Researcher: Let's start with the surface the antibody covers on its target, acylphosphatase: one face of a helix and the loops around it, part greasy and part acidic. These are the sequences, and residues are numbered straight along each chain.
Target: MKKRLHVLVHGKVQGVNFRWATYEKALQLDLVGWVKNTPDRKVEAIFEGEEEDLEEMLKFVKAGPPASRVRAVGEEFSEPLNKFRDFVIDY
Starting antibody, heavy then light: VH: EVQLVESGGGLVKPGGSLKLSCAASGFTFSKYTMSWVRQSPEKRLEWVATIMRNPSLTYYPDSVKGRFTISRDNAKNTLYLQMSSLRSDDTAIYYCTRVNLDLFALDYWGQGTILTVSS VL: DIVVTQSPKFMSTSAGDRVSITCKARQDIRNYLNWYQQKPGQSPKLLIYRASTRHTGVPDRFTGSGSGTDFTLTISSVQSEDVADYFCQQMKGPRMTFGAGTKLELK

This is the structural model for those sequences.
Amino acid sequence: MKKRLHVLVHGKVQGVNFRWATYEKALQLDLVGWVKNTPDRKVEAIFEGEEEDLEEMLKFVKAGPPASRVRAVGEEFSEPLNKFRDFVIDY
Amino acid sequence: EVQLVESGGGLVKPGGSLKLSCAASGFTFSKYTMSWVRQSPEKRLEWVATIMRNPSLTYYPDSVKGRFTISRDNAKNTLYLQMSSLRSDDTAIYYCTRVNLDLFALDYWGQGTILTVSS
Amino acid sequence: DIVVTQSPKFMSTSAGDRVSITCKARQDIRNYLNWYQQKPGQSPKLLIYRASTRHTGVPDRFTGSGSGTDFTLTISSVQSEDVADYFCQQMKGPRMTFGAGTKLELK
């Protein structure tokens, strides 16, 4: 079942390759959407795809790449908007 | 052993259509992104299509968009390229390739099948 | 799509020489740059991925380097079996582009 996952990642998550690690994982999981750094030192992302792939992405985001320290993840599942055709890093 | 075997190439007149096939074996086909790459008589390589594990996720360069359709049948371990409105500059060897998204590279290539578009 | 420019187009060298082939991307592609070798009469095969990692079975004389926009393939001591066309390729995602290729010959 196709779903939408919105995350907001707190911790030491900028400047630690987080967006690129998320990008690679999203492509591996056939997810579309985007990931970006926020002005207040978080990482925000939107993913759309199969629910089980989104659960795997969420697990990945909660762990974070090796240089990161994830303190908390705000997460929300919802119905997909179906407006994305690829996964991009939004700068 | 990973094998990719293309078929369906031939001689076609401009404006014609042709469908290429690629039979895959030696790996779990449904878990891999797949791509077509062509090589012109001048030896230039050009990417022409990518299809993700999810068959509805497809990508094309502008040079073939609207004329070529990549598809896959995971039950038959087969990749396809439907080509229409063919032009002389579509003349090339067409390679089936496996996309490895851990390496971000094309780790296996088939032998190629030849398409010639000529009057 | 991201244009990559490869040079030289043609290289004639002696066995045992060191040669270098360059590839320049029009924009930052980090390390998502690959090198392929195509021997006469064969399909291309993966030589180096992620700018500098040799694929399985590739001899140590092949070295990839660079990041961002400027990349180099170096063959430290050319052997007769290295006569081939070499292609760089950017692959930041499911869309990809290739350099024009470099033909390596022995004198």
What holds the two together?

Modeller: The target's helix offers W20, E24 and L27, and the loop after it offers D30 and V32. D53, R85 and D86 lie at the edges. The light chain covers W20 and E24, using R30 and Y32 in CDR-L1, R50 in CDR-L2 and K92 in CDR-L3. The heavy chain takes the rest: R53, N54, L57 and Y59 in CDR-H2 lie over the loops, while L101, D102 and F104 in CDR-H3 meet the helix around L27 and Q28. All of this is computed, not measured: a model predicts the interfaces and scores them to estimate changes in binding.

Researcher: The first mutant carries light K92I, in CDR-L3. How does it fare?

Modeller: It ranks far worse, so the starting design remains the working design. K92 lies against the target's W20, and its backbone H-bonds to Y23. With I92 the model finds no pose it trusts, so there are no new contacts to compare, and the old ones don't explain so large a drop.

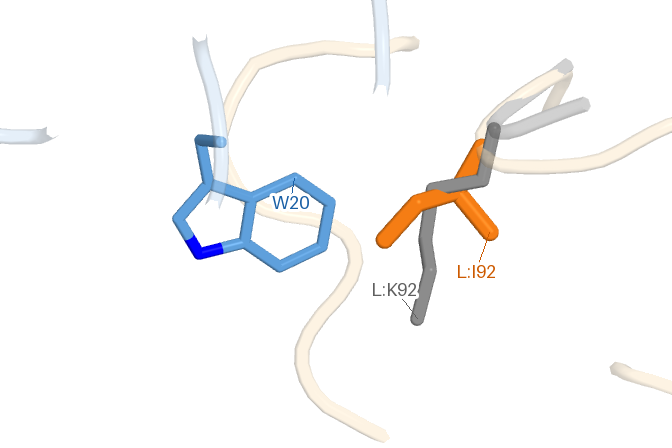
Light K92I laid onto the earlier design's pose, with the old side chain gray, the new one orange and the target's W20 blue. Throughout, dashed lines are the polar contacts of just the one model drawn; some don't hold up in repeat predictions, and the text doesn't count them.

Researcher: Next, a mutant with two edits: heavy Y59V in CDR-H2 and light Y32T in CDR-L1.

Modeller: This one is predicted to bind far more weakly, and neither edit is kept. Heavy Y59 H-bonds through its side chain to the backbone of the target's R85. Light Y32 packs against W20 and H-bonds to E24. V59 can't make a side-chain H-bond, and T32 has no aromatic ring, which may be why the predicted pose falls apart. The two edits can't be separated here.

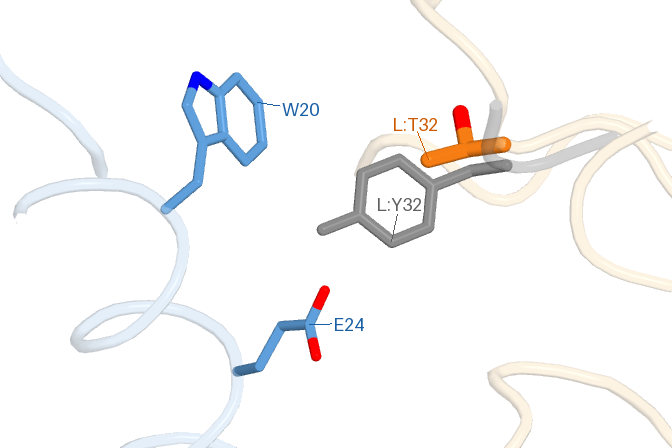
Light Y32T laid onto the earlier design's pose, beside the target's W20 and E24.

Researcher: What about heavy N54L in CDR-H2 together with light Y32K?

Modeller: It's expected to be a far weaker binder, and the working design doesn't change. Heavy N54 sits on the target's D30 and H-bonds to it through its backbone; light Y32 has the W20 and E24 contacts just described. Again the model gives no reliable pose. K32 brings a charge opposite to E24's but gives up the aromatic ring, and that loss may matter more, though N54L could share the blame.

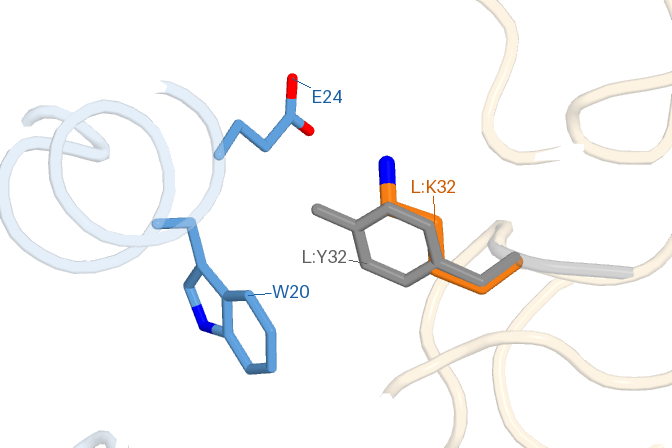
Light Y32K laid onto the earlier design's pose, beside the target's W20 and E24.

Researcher: Then heavy M52R in CDR-H2, with light N31H in CDR-L1.

Modeller: That mutant ranks better than the start, and both edits carry forward. Heavy M52 makes only slight contact with the target's L27 and D30. R52 packs on D30, forms a salt bridge with it, and H-bonds through its side chain to the backbone of L31. Light H31 just grazes E24, where N31 had no lasting contact. There is a cost: heavy R53 gives up its own salt bridge with D30 and its packing on L29. A positive side chain beside an acidic residue is the likely source of the gain, though the edits aren't tested apart.

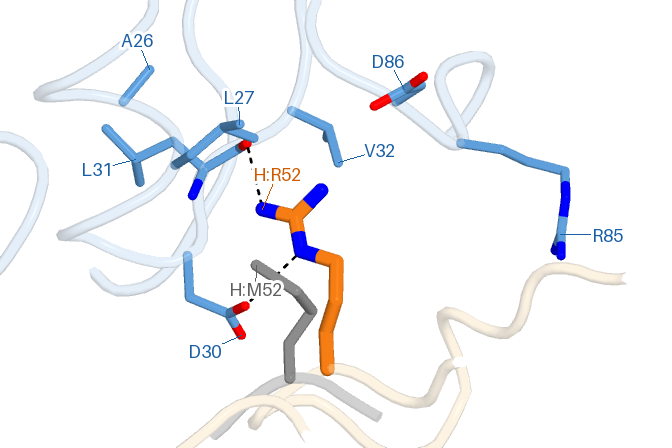
Heavy M52R, with the target's A26, L27, D30, L31, V32, R85 and D86.

Researcher: On that new working design, the next mutant has heavy F104Y in CDR-H3 and light R30K in CDR-L1.

Modeller: It ranks far worse, and both edits are dropped. Heavy F104 packs on the target's E24 and L27, while light R30 H-bonds to N17 and lies on W20. Neither replacement appears in a pose the model trusts. Both changes look mild: one adds a hydroxyl to a greasy ring, the other keeps the positive charge. The hydroxyl may sit poorly near L27, but the result doesn't say which edit does the harm.

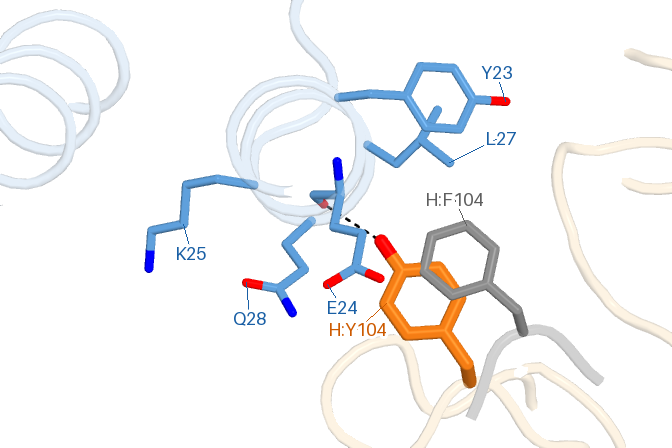
Heavy F104Y, with the target's Y23, E24, K25, L27 and Q28.

Researcher: Now a single edit, light Y32D.

Modeller: The prediction is far weaker binding, so Y32 stays. Here the edit stands alone, and the contacts offer a reason. Y32 packs on the target's W20 and E24 and H-bonds to E24; D32 instead places a negative charge close to E24, which is also negative. Repulsion, on top of the lost aromatic contact, probably accounts for the drop.

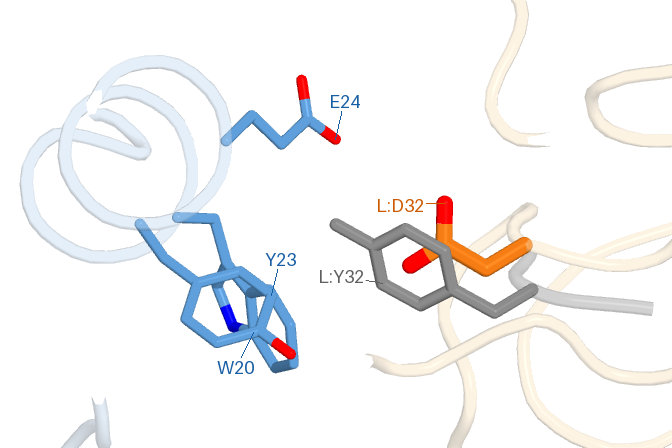
Light Y32D, with the target's W20, Y23 and E24.

Researcher: Heavy R52N and heavy N54L come together next, both in CDR-H2.

Modeller: Far worse again in the ranking, and the working design keeps R52 and N54. R52 holds the target's D30 by a salt bridge and reaches the backbone of L31, and N54 has its backbone H-bond to D30. No dependable pose emerges for the pair. N52 carries no charge to pair with D30, which may be part of the problem, but L54 is changed at the same time.

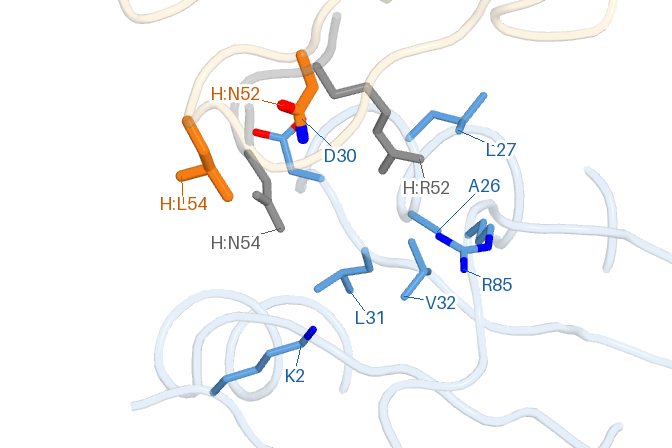
Heavy R52N and heavy N54L, with the target's K2, A26, L27, D30, L31, V32 and R85.

Researcher: Light K92I returns, this time on the working design with heavy R52 and light H31.

Modeller: Now it ranks better, and I92 joins the working design. K92 packs on the target's W20, and I92 does the same. An uncharged, greasy side chain is a natural partner for tryptophan, which may explain the gain. It doesn't explain why the same edit fails on the starting design; all that can be said is that its effect depends on the rest of the antibody.

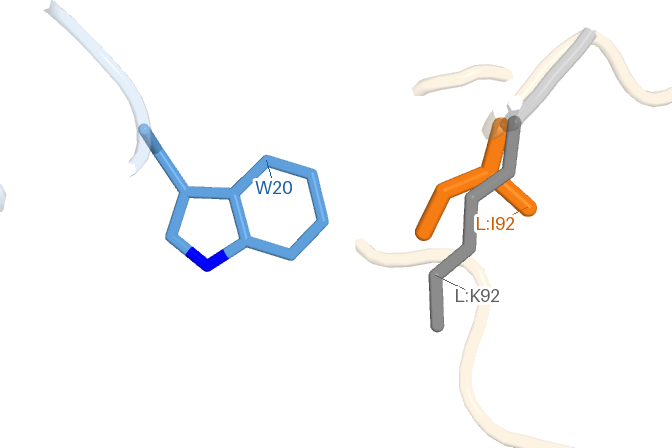
Light K92I, with the target's W20.

Researcher: Light R50S is next, a single edit in CDR-L2.

Modeller: This mutant is expected to bind far more weakly, and R50 is retained. R50 forms a salt bridge with the target's E24, whereas S50 makes no lasting contact. Losing that charge pair is the simplest explanation. Elsewhere, heavy T58 loses a backbone H-bond to R85, while the backbone H-bond to Y23 passes from light G93 to light I92.

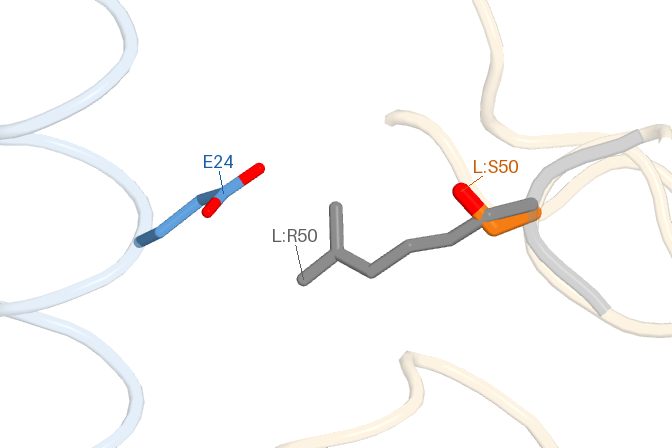
Light R50S, with the target's E24.

Researcher: And heavy R53M with heavy Y59G, both in CDR-H2?

Modeller: It ranks far worse, so neither is adopted. R53 packs on the target's D30, forms a salt bridge with D53 and H-bonds through its side chain to the backbone of L29. Y59 H-bonds to the backbone of R85 and packs on D86. The mutant has no pose worth reading. M53 lacks the charge and G59 has no side chain at all, so either edit could plausibly be costly.

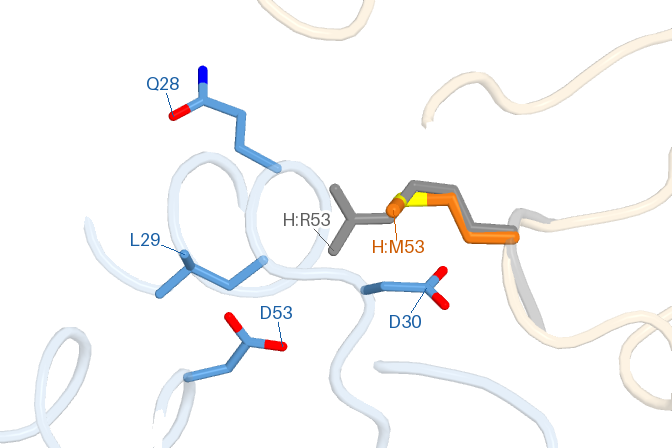
Heavy R53M laid onto the earlier design's pose, with the target's Q28, L29, D30 and D53.

Researcher: Two light-chain edits now: T53S in CDR-L2 and P94L in CDR-L3.

Modeller: The pair is predicted to bind more tightly, and both edits are carried forward. The contacts hardly explain it. Neither T53 nor S53 touches the target steadily, and position 94 only shifts from a slight contact with D86 to a slight one with L27. Heavy R53 gains a backbone H-bond to D30, and light I92 takes over the one to Y23 from G93. Which edit helps is unknown.

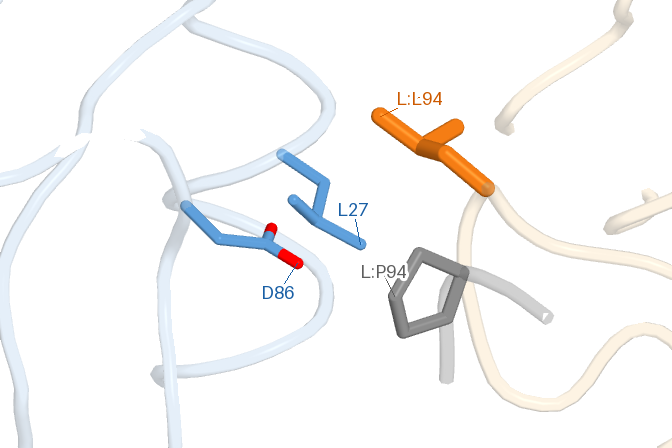
Light P94L, with the target's L27 and D86.

Researcher: From there, heavy S56Y in CDR-H2 with light Y32E.

Modeller: The ranking falls a long way, and the working design holds. Light E32 still packs on the target's W20, but its negative charge lies close to E24, the same clash of charges seen with D32. That is the likelier cause. Heavy S56 only brushes R85, and Y56 finds no steady contact, so it adds nothing visible.

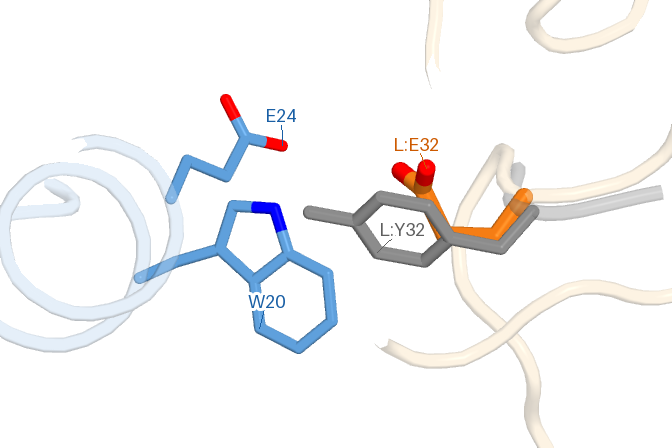
Light Y32E, with the target's W20 and E24.

Researcher: Heavy Y59E and heavy L101W, the second in CDR-H3?

Modeller: It ranks worse, though not by the wide margin of some others, and both are set aside. W101 keeps everything L101 has: packing on the target's L27 and Q28, and a backbone H-bond to Q28. E59, by contrast, loses Y59's H-bond to the backbone of R85 and its packing on D86. The loss at 59 is therefore the probable cause, but the larger ring at 101 isn't cleared.

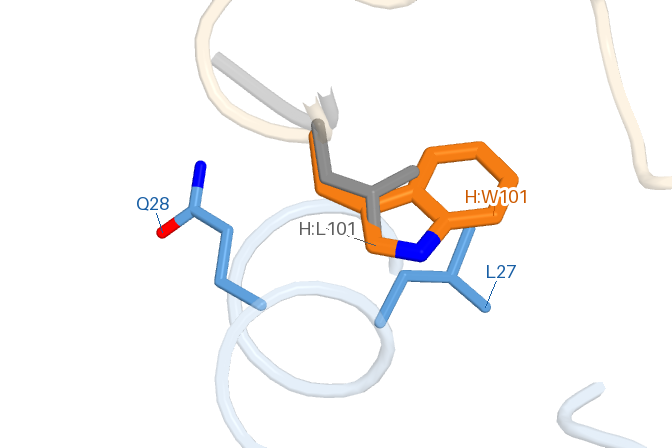
Heavy L101W, with the target's L27 and Q28.

Researcher: Heavy N54P, with light Y32N.

Modeller: Expect a far weaker binder; the working design stands. Light Y32's packing on the target's W20 and its H-bond to E24 are at stake, as is heavy N54's backbone H-bond to D30. The model can't place either new residue with confidence. N32 is polar but has no aromatic ring for W20, a possible reason, with P54 as a second suspect.

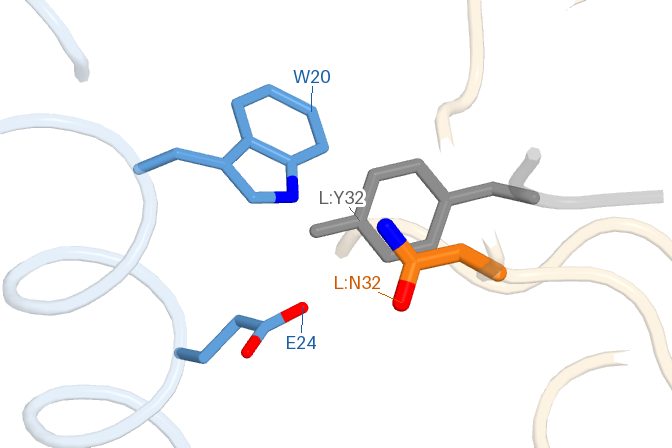
Light Y32N, with the target's W20 and E24.

Researcher: Heavy R53N comes next, along with light R30Y.

Modeller: Predicted binding is far weaker, and both arginines stay. Heavy N53 still packs on the target's D30 but loses the salt bridge with D53 and the backbone H-bond to D30. Light Y30 still lies on W20 but loses the H-bond to N17. Each edit gives up a polar link, and the lost charge pair may weigh more; the result can't divide the cost.

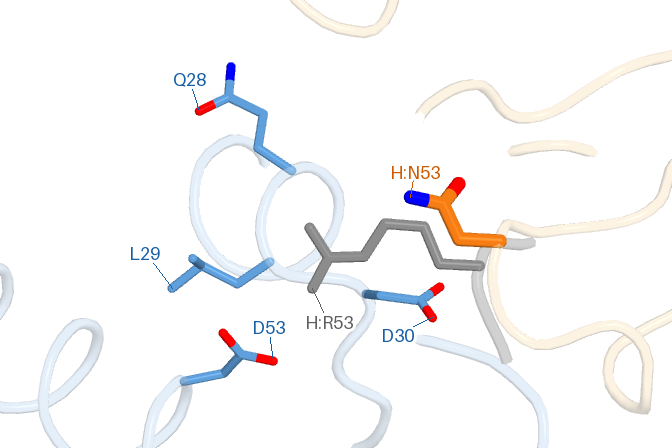
Heavy R53N, with the target's Q28, L29, D30 and D53.

Researcher: Last, light H31K in CDR-L1 and light I92Y in CDR-L3.

Modeller: This mutant ranks worse, and neither edit is kept. Y92 packs on the target's W20 and Y23, and the backbone H-bond to Y23 moves from position 92 to G93. K31 loses H31's slight contact with E24. Those contacts look about as good as before, so they don't explain the drop.

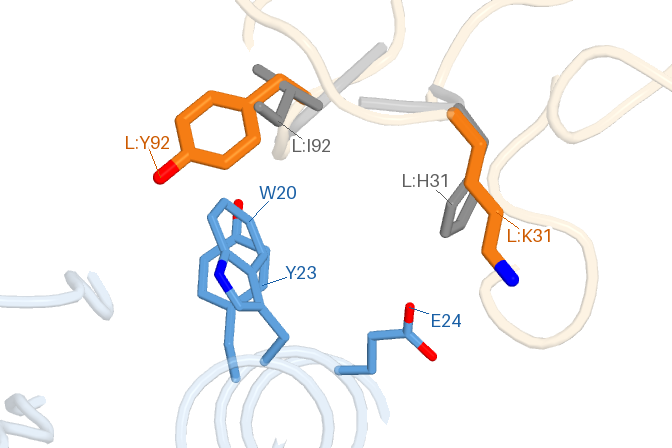
Light I92Y and light H31K, with the target's W20, Y23 and E24.

Researcher: So which design finishes best?

Modeller: The working design after the light T53S and P94L edits. It differs from the start by heavy M52R and light N31H, K92I, T53S and P94L, and it ranks far better.
Best design, heavy then light: VH: EVQLVESGGGLVKPGGSLKLSCAASGFTFSKYTMSWVRQSPEKRLEWVATIRRNPSLTYYPDSVKGRFTISRDNAKNTLYLQMSSLRSDDTAIYYCTRVNLDLFALDYWGQGTILTVSS VL: DIVVTQSPKFMSTSAGDRVSITCKARQDIRHYLNWYQQKPGQSPKLLIYRASSRHTGVPDRFTGSGSGTDFTLTISSVQSEDVADYFCQQMIGLRMTFGAGTKLELK

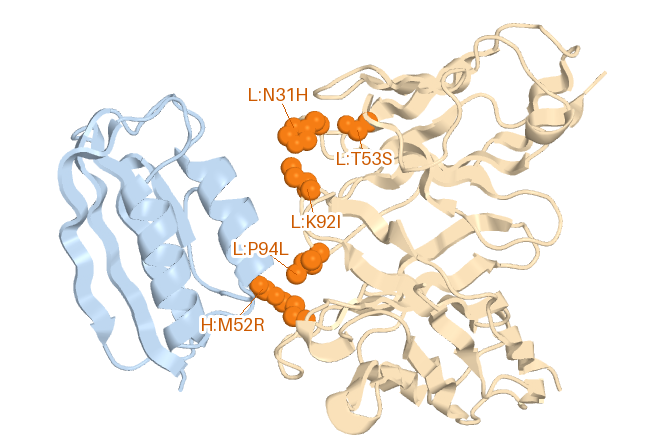
The whole final complex, target pale blue and binder pale orange, with the side chains that differ from the start as orange spheres.

Researcher: What does this target want from a binder?

Modeller: The predictions favor matching its acidic and greasy patches separately. At light 32, keep tyrosine for W20 and E24: T, K, D, E and N all rank far worse, though only D is tried alone. Avoid negative charge there above all. At light 50, keep arginine for E24; serine alone is costly.

In CDR-H2, the predictions favor arginine at 52 and 53, facing D30 and D53, and tyrosine at 59, by R85 and D86. N54 is best left alone, since its backbone meets D30 and neither leucine nor proline does well. These lessons come from paired edits, so they're less certain.

Against the helix, phenylalanine at heavy 104 and leucine at heavy 101 suit L27, and arginine at light 30 serves N17 and W20; these too are tested only in pairs. At light 92, isoleucine suits W20 in the improved design but not in the starting one, so an edit that fails once may merit another try after its surroundings change.